Substitutions in a minibinder against a bacterial DUF6194 domain-containing protein

The target was a bacterial DUF6194 domain-containing protein.

Target sequence: MNEVSPIKIIDFCLKNLDHTVLINAWGEKVVFYNPNGSLKRGIYVLTVKEKDGANDKSSHLDREAIFRVNIGIKKNTFTNMFGAIPKRPSAGKVIDMNFDFTEINKIIPHPVYGWMAWVCVLNPSELLFEQFKLLILESYNLAVEKYNLKYESEFR

Starting binder sequence: DDEFDEITEDEIAKIVNSGNPKEVAYNLRLADFYLGGGDESLEDIVEKFRKKYGLSKSKAKQVIEVAAQ

Predicted structure:
């Protein structure tokens, strides 16, 4: 079973998703949608976290060779996969859902941002990553829609 | 699919009142994710928040350090 590396996941996005750029933000490697370089960063498509932070440490990312890939998806897609959208946790806490946030190769709600329909996977296999690509495309399409609603009418 | 709870200016003011860099960093990142990102760096976001709500420069530096984790 072959894992997909963080570099390969990011390269997949940059190669296959138009107008995406890689920028470090909030302690993560972030793929932003940023057509024509119009923004300093862009709209979030995908993030990769490789180390624990004070407010996001439930996945134990400080273990050797562990990383987590994170994306935002549609509310309906989230609820079809996991049930009701959880409540927003307080700082340093996790969503109130019964998941093992340290488990690799499984698509789970994001431990901190699942209340915004963010999901994640630690160290995905190539097989799981093929399925996860559909969710990445969904996240990309949401980012394009959000960009168009917020910026295109102002910059034409 | 943007039916999630709105992050308001009142919630931002409550972040200031906490005074805790961990809490402030959490809520600033949360607001950034909720808005979907944008045209501001982390440093821009923290400086704007610092001036508007009266954080000390020392506290704002601590917020940036936590937020970059």
């Amino acid at each position: 079973m072959n894992e997909v590396s963080p570099i390969k996941i990011i390269d997949f996005c940059l190669k296959n998703l138009d107008h995406t750029v890689l920028i470090n933000a909030w302690g993560e490697k972030v793929v932003f949608y940023n057509p024509n370089g119009s923004l300093k960063r862009g709209i979030y498509v995908l993030t990769v976290k490789e180390k624990d932070g004070a407010n996001d440490k439930s996945s134990h990312l400080d273990r050797e060779a562990i990383f987590r890939v994170n994306i935002g998806i549609k509310k309906n897609t989230f609820t079809n996969m996991f049930g009701a959208i959880p409540k927003r946790p307080s700082a340093g806490k996790v969503i109130d859902m019964n998941f093992d946030f340290t488990e690799i190769n499984k698509i789970i709600p994001h431990p901190v941002y699942g209340w915004m329909a963010w999901v994640c996977v630690l160290n995905p296999s190539e097989l799981l990553f093929e399925q996860f690509k559909l969710l990445i495309l969904e996240s990309y399409n949401l980012a394009v829609e959000k960009y168009n609603l917020k910026y295109e009418s102002e910059f034409r | 699919d943007d039916e999630f709870d709105e992050i308001t200016e009142d919630e931002i003011a409550k972040i200031v009142n906490s005074g805790n860099p961990k809490e402030v960093a959490y809520n600033l990142r949360l607001a950034d994710f909720y808005l979907g990102g944008g045209d501001e760096s982390l440093e821009d976001i923290v400086e704007k928040f610092r001036k508007k709500y009266g954080l000390s420069k020392s506290k704002a530096k601590q917020v940036i350090e936590v937020a970059a984790q």

All structures and binding effects here were computed rather than measured, so they may be mistaken.

R29E, made in the starting binder, was predicted to diminish binding. In helix 2, the arginine had formed a salt bridge with target E28, hydrogen bonded to the backbone of target W26, and rested against that tryptophan and Y113. Glutamate kept the packing and found a hydrogen bond to Y113, but lost the original polar contacts and put a negative charge beside E28. Trading attraction for repulsion probably contributed, and the starting design remained the incumbent.

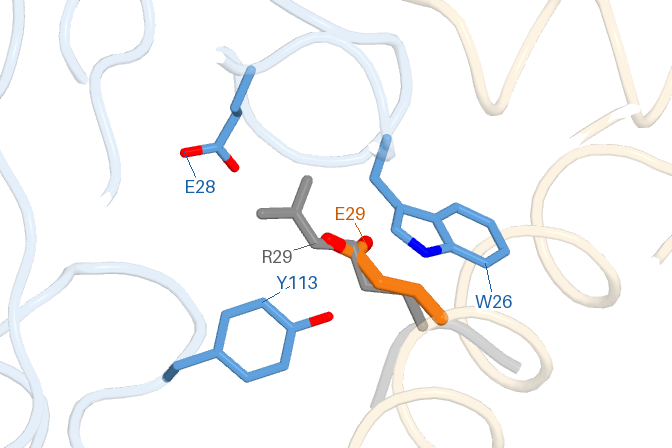
R29E with target W26, E28 and Y113, showing the old side chain in gray, the new one in orange and target residues in blue. Throughout, dashed lines are the polar contacts of just the one model drawn; the discussion ignores those that don't recur across predictions.

With A25R, predicted binding was weaker. This helix 2 alanine only grazed target W26 and N55, and the arginine variant could not be placed reliably on the target. A long, charged side chain may not fit where a methyl group sat.

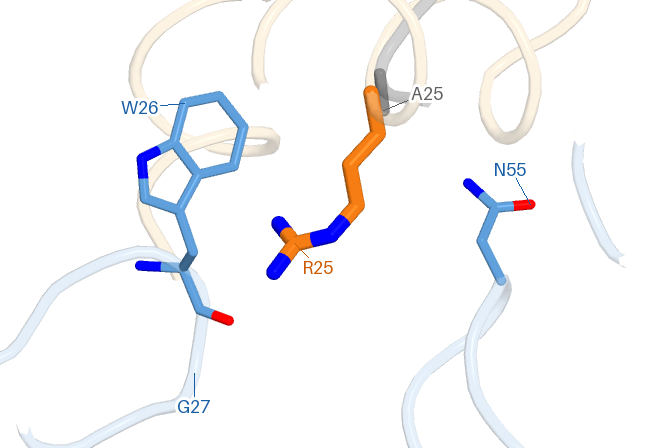
A25R with target W26, G27 and N55.

D39A was predicted to be neutral. The aspartate, in the loop between helices 2 and 3, had leaned on target L39 and hydrogen bonded to the backbone of target K40. Alanine gave up both, but its backbone bonded to target R41, replacing a bond from binder E40. The loop seemed able to compensate by rearranging its contacts. The incumbent stayed.

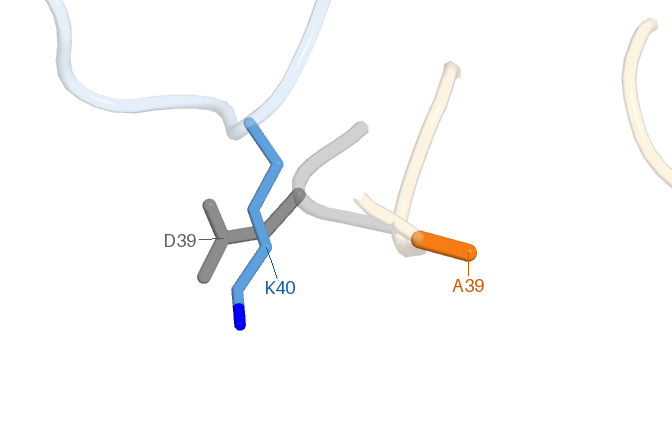
D39A with target K40, the old binder superimposed on the new pose.

V16K was predicted to boost binding. Neither valine nor lysine at this helix 1 position made lasting contact with the target, so the interface offered no explanation. Lysine generally suits a helix better than beta-branched valine, which might have helped the binder's own fold. V16K became the incumbent.

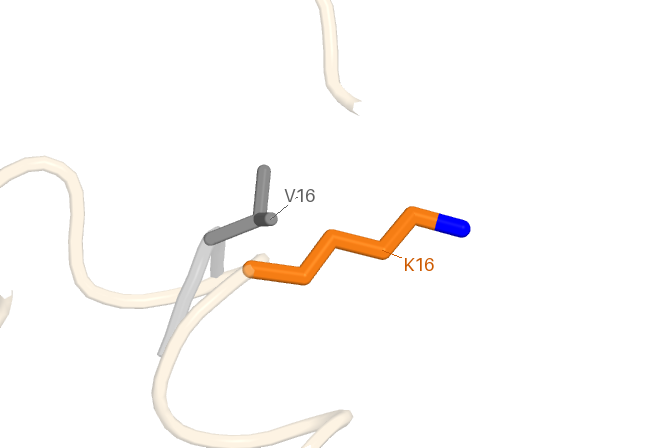
V16K, with no target residue near enough to draw.

Q62R was expected to hurt badly and was not kept. Position 62, in helix 4, had no persistent target contact with either side chain. Elsewhere, binder F4 came away from target M116 and A117, and binder Y26 from target N55, while binder N27 gained a hydrogen bond to target R88. Any effect was presumably indirect, and these shifts did not establish its cause.

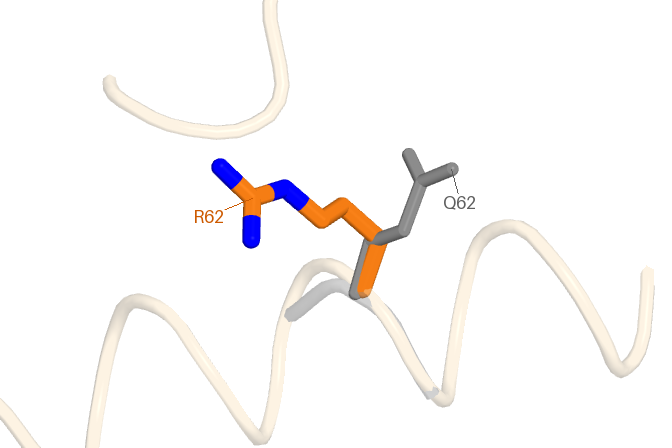
Q62R, with no target residue within drawing range.

A25R, now on the V16K background, was predicted to be strongly deleterious. Replacing the alanine that brushed target W26 and N55 again left no trustworthy model of the complex. Seeing this on both backgrounds supported the idea that the site had little room for arginine.

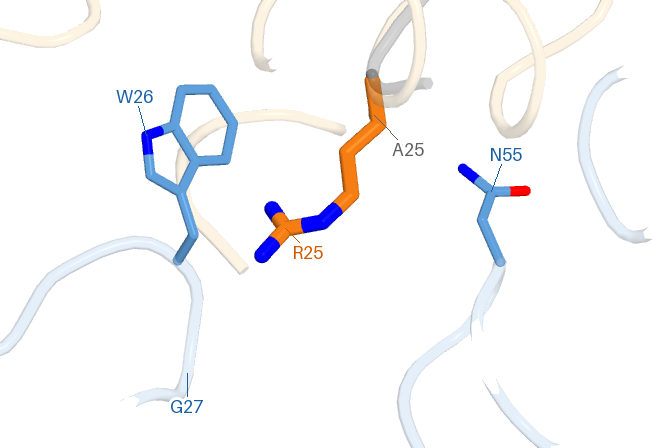
A25R in the V16K binder, with target W26, G27 and N55.

Predicted binding was much weaker with G36Q. The glycine, in the loop after helix 2, had made a backbone-to-backbone hydrogen bond with target Y44. Glutamine lay against target I43 and K146 instead, and binder R29 also lost its bond to the target W26 backbone. Glycine can adopt backbone angles that other residues find costly, and the pairing with Y44 may have depended on that freedom.

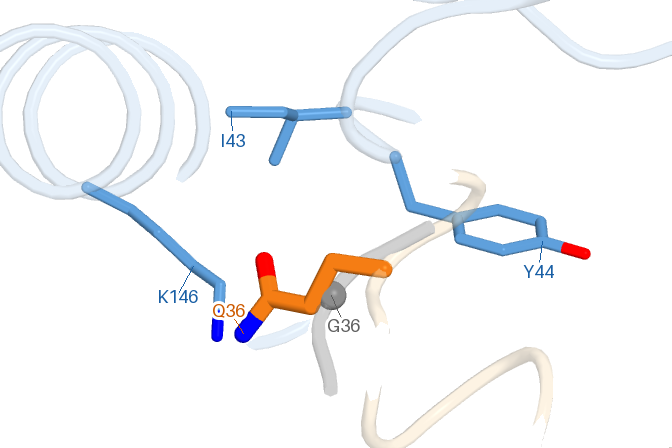
G36Q with target I43, Y44 and K146.

Q69V was predicted to diminish binding sharply. The binder's C-terminal glutamine had hydrogen bonded through its backbone to target K49 and through its side chain to the backbone of target A54. Valine has no polar side chain to make the latter bond. That loss may have mattered, although the variant's placement was too uncertain to show what happened.

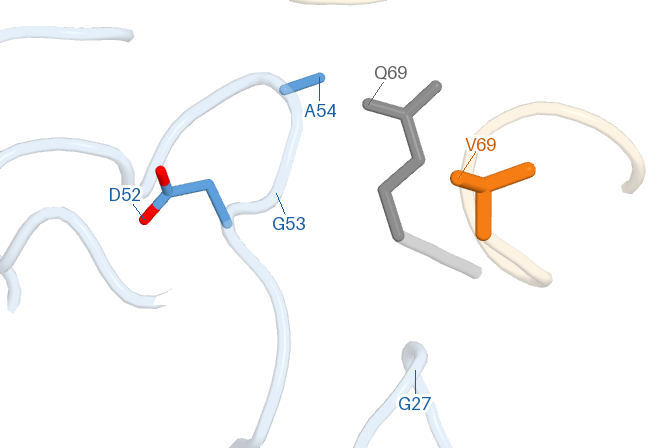
Q69V with target G27, D52, G53 and A54.

G19P was predicted to be harmful. This position, in the loop before helix 2, stayed clear of the target as either residue. Binder R29 nevertheless lost its bond to the target W26 backbone and its packing on Y113, and binder Y34 left target M116, while other contacts formed. A rigid proline could have nudged helix 2. V16K remained the incumbent.

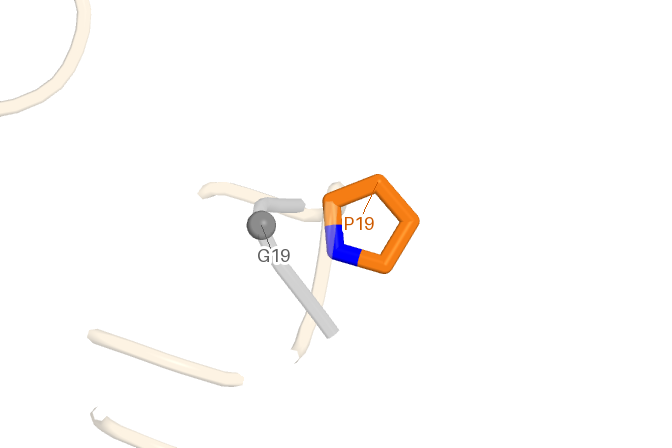
G19P, with no target residue close enough to show.

For F33S, predicted binding was far weaker. The phenylalanine in helix 2 had nestled among target Y44, Y113, M116 and W118, a largely aromatic patch well suited to a big nonpolar ring. The serine variant yielded no dependable pose. Its small, polar side chain would be unable to cover that patch, which suggested that F33 was a hydrophobic anchor.

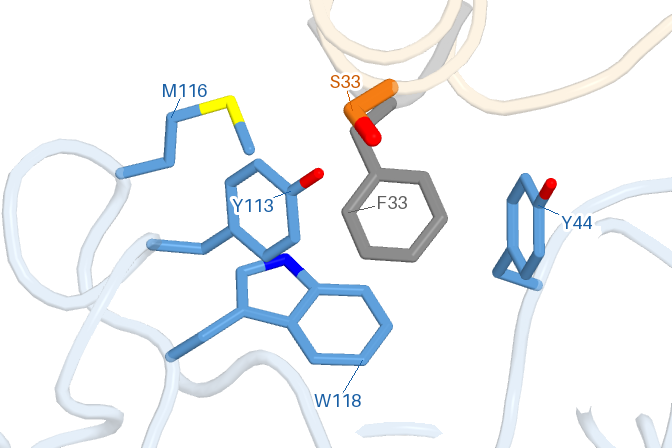
F33S with target Y44, Y113, M116 and W118.

G36P was predicted to be very harmful. The binder shifted on the target, and proline touched target L39 and Y151 in place of glycine's backbone bond to Y44. Binder R29 again lost its bond to the target W26 backbone. Proline restricts the chain and lacks an amide hydrogen, but glutamine has that hydrogen and also lost the Y44 bond. Glycine's small size or flexibility was therefore the likelier requirement.

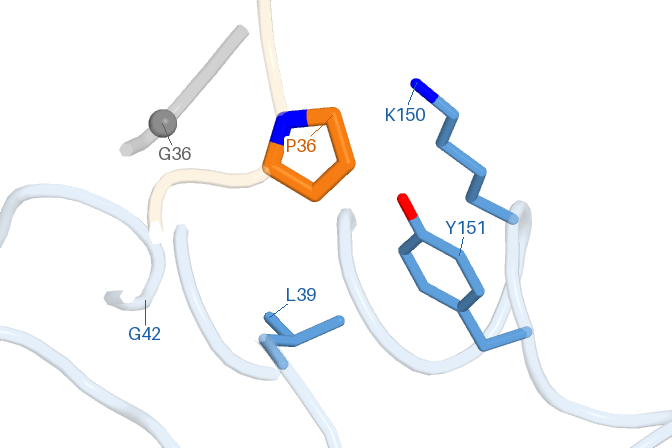
G36P with target L39, G42, K150 and Y151, the old binder overlaid on the new pose.

N27Y was predicted to be beneficial. Neither the asparagine nor the tyrosine held a consistent target contact from this helix 2 position, so the contacts left the gain unexplained. The variant was carried forward, making V16K/N27Y the incumbent.

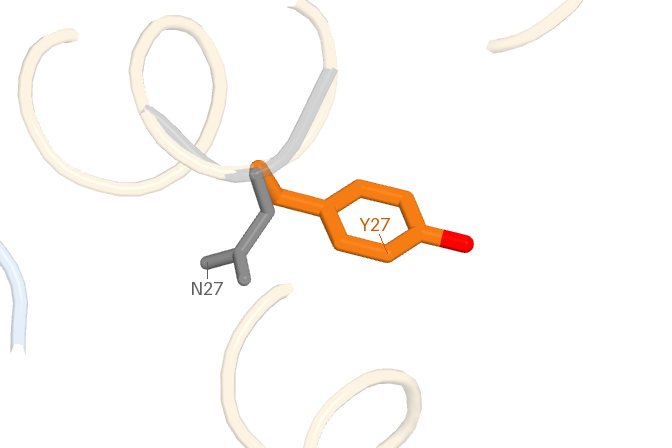
N27Y, with no target residue near enough to include.

R29M was expected to hurt. Methionine preserved arginine's packing on target W26 and Y113, but could form neither the salt bridge to target E28 nor the hydrogen bond to the W26 backbone. Unlike glutamate, it brought no repelling charge. The two substitutions together suggested that arginine's polar contacts were valuable in themselves, and R29 stayed.

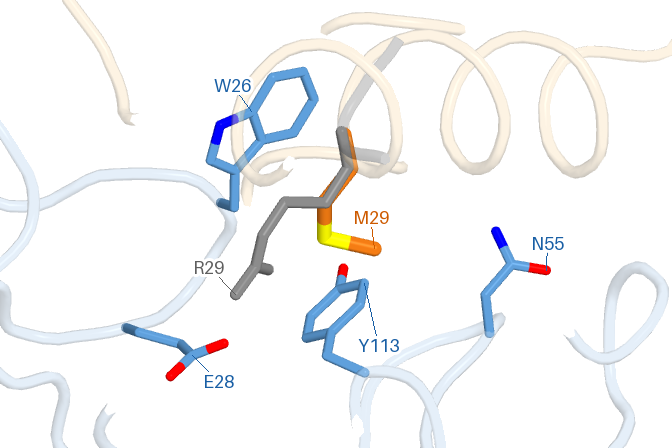
R29M with target W26, E28, N55 and Y113.

D39E was predicted to be deleterious. The longer side chain still touched target L39 and reached target Y151, but no longer bonded to the backbone of target K40. Alanine had lost that bond without a predicted penalty, so the loss alone was a poor explanation. Glutamate may have been harder to accommodate, and it did not pick up alanine's backbone bond to target R41.

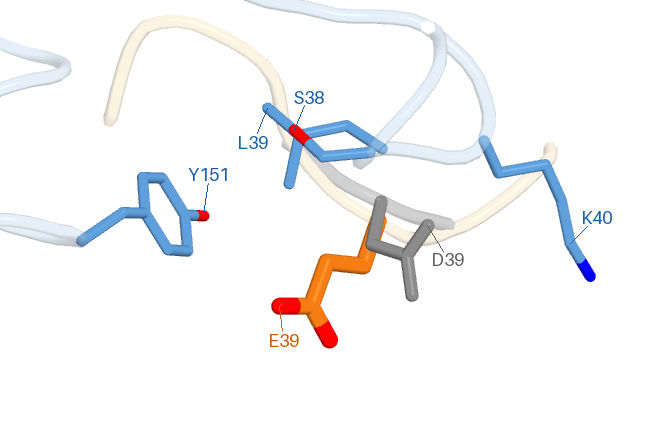
D39E with target S38, L39, K40 and Y151.

Predicted binding was stronger with L30M. Leucine in helix 2 had rested on target R88 and W115, and methionine kept the same partners. Its unbranched, flexible side chain may have fitted more comfortably against the tryptophan ring and the arginine's hydrocarbon stem, though the contacts did not show a difference. V16K/N27Y/L30M became the incumbent.

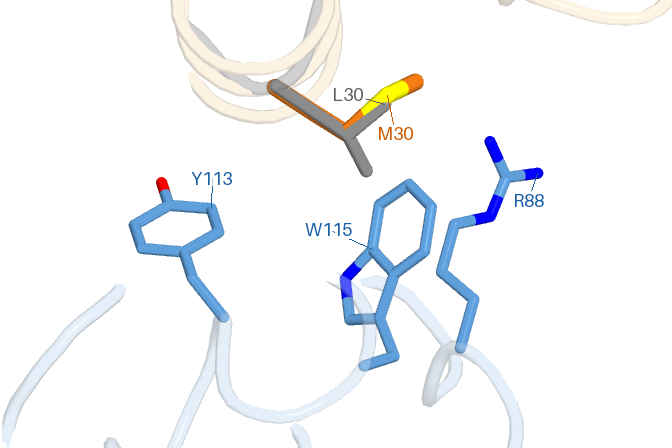
L30M with target R88, Y113 and W115.

M30K was predicted to weaken binding greatly. Lysine still lay against target R88 and W115, but brought a positive charge close to the arginine. The backbone of binder E6 lost a hydrogen bond to R88, and binder Y27, which touched target A91 in the incumbent, no longer did so. Lysine resembles methionine in shape, so charge was the likely problem, and methionine was retained.

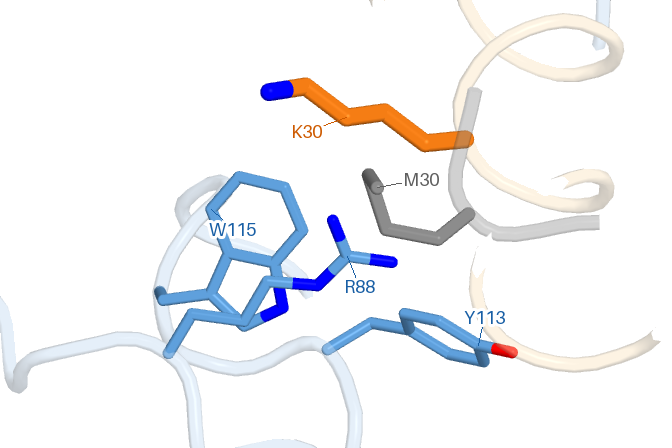
M30K with target R88, Y113 and W115.

D32M was expected to hurt severely. From helix 2, the aspartate had hydrogen bonded to target W26 and Y44 and formed a salt bridge with target R41. Methionine kept only the packing on W26, and the backbone bond between binder G36 and target Y44 disappeared too. This site apparently needed a carboxylate to satisfy the surrounding donors and positive charge.

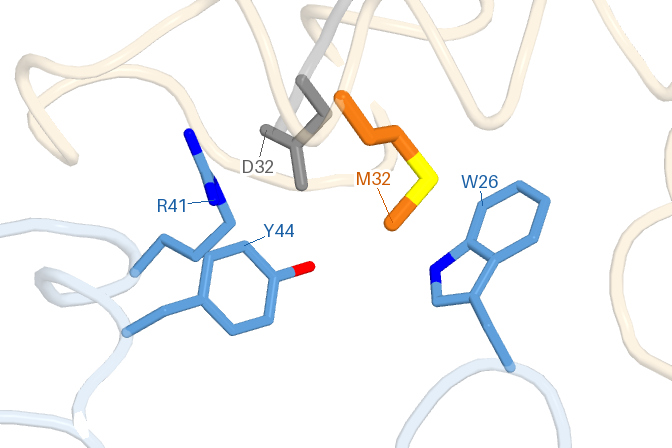
D32M with target W26, R41 and Y44.

T8N was predicted to diminish binding. The threonine, in the loop before helix 1, had only skimmed target R88, and asparagine made no regular target contact. Binder E6 lost its backbone bond to R88, and binder Y27 left target A91. Threonine may have helped position the N-terminal segment, though its own faint contact explained little. The incumbent was unchanged.

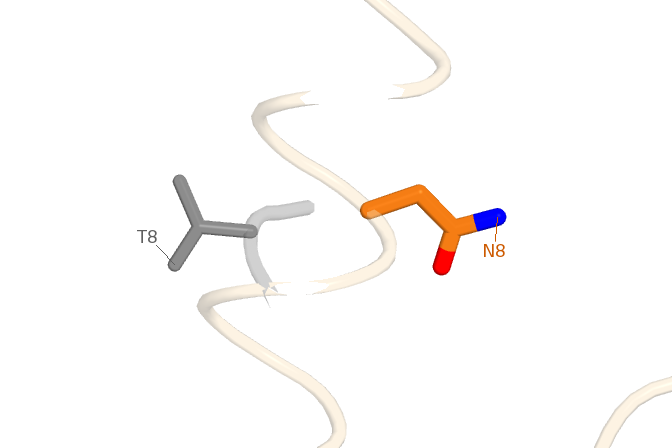
T8N, with the old binder superimposed on the new pose and no target residue close enough to draw.

With Y27N, which restored the starting residue, predicted binding was weaker. In the incumbent the tyrosine sat against target A91, whereas asparagine had no stable contact, and the bond from binder E6 to target R88 was also lost. This agreed with the earlier N27Y result. Packing on A91 may have contributed, but was unlikely to be the whole reason, since tyrosine had been favored before that contact appeared.

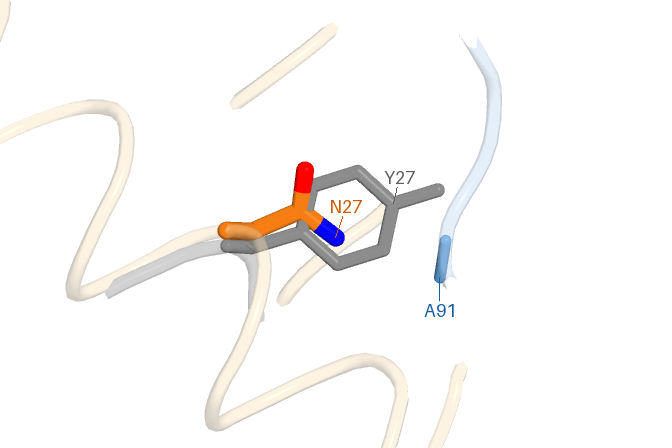
Y27N with target A91.

The best design overall was V16K/N27Y/L30M, with a confidently modelled interface and much stronger predicted binding than the starting binder.

Final binder sequence: DDEFDEITEDEIAKIKNSGNPKEVAYYLRMADFYLGGGDESLEDIVEKFRKKYGLSKSKAKQVIEVAAQ

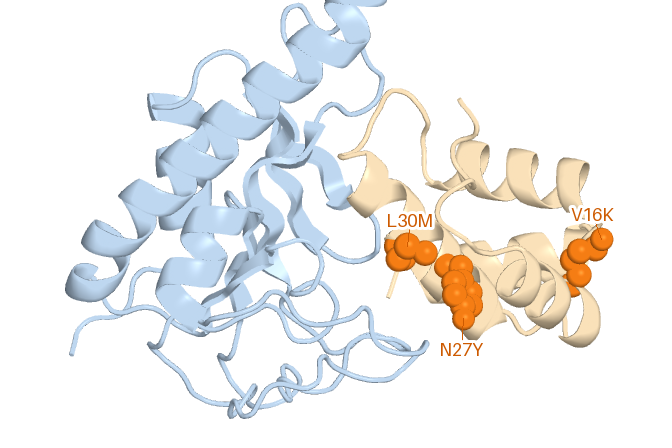
The whole final complex, with the target in pale blue, the binder in pale orange and side chains that differ from the start as orange spheres.

Against this target, the predictions favored an interface carried by binder helix 2 and the loop after it. They favored a large hydrophobic ring at binder position 33 for target Y44, Y113, M116 and W118, and an uncharged, nonpolar side chain at 30 for target R88 and W115, with methionine ahead of leucine. The polar sites called for specific partners: arginine at 29 for target E28 and the W26 backbone, aspartate at 32 for target W26, R41 and Y44, and glutamine at 69 near target K49 and A54. Glycine at 36 preserved the backbone pairing with target Y44, and alanine was preferred to arginine at 25. Binder position 39 accepted aspartate or alanine, while glutamate fared worse.

The predictions also favored lysine at 16 and tyrosine at 27, and keeping binder T8, G19 and Q62, although direct contacts explained little of this. They argued against placing like charges beside target E28 or R88, swapping the polar anchors for hydrophobic residues, shrinking the aromatic anchor, and replacing the glycines at 19 and 36 with less flexible residues.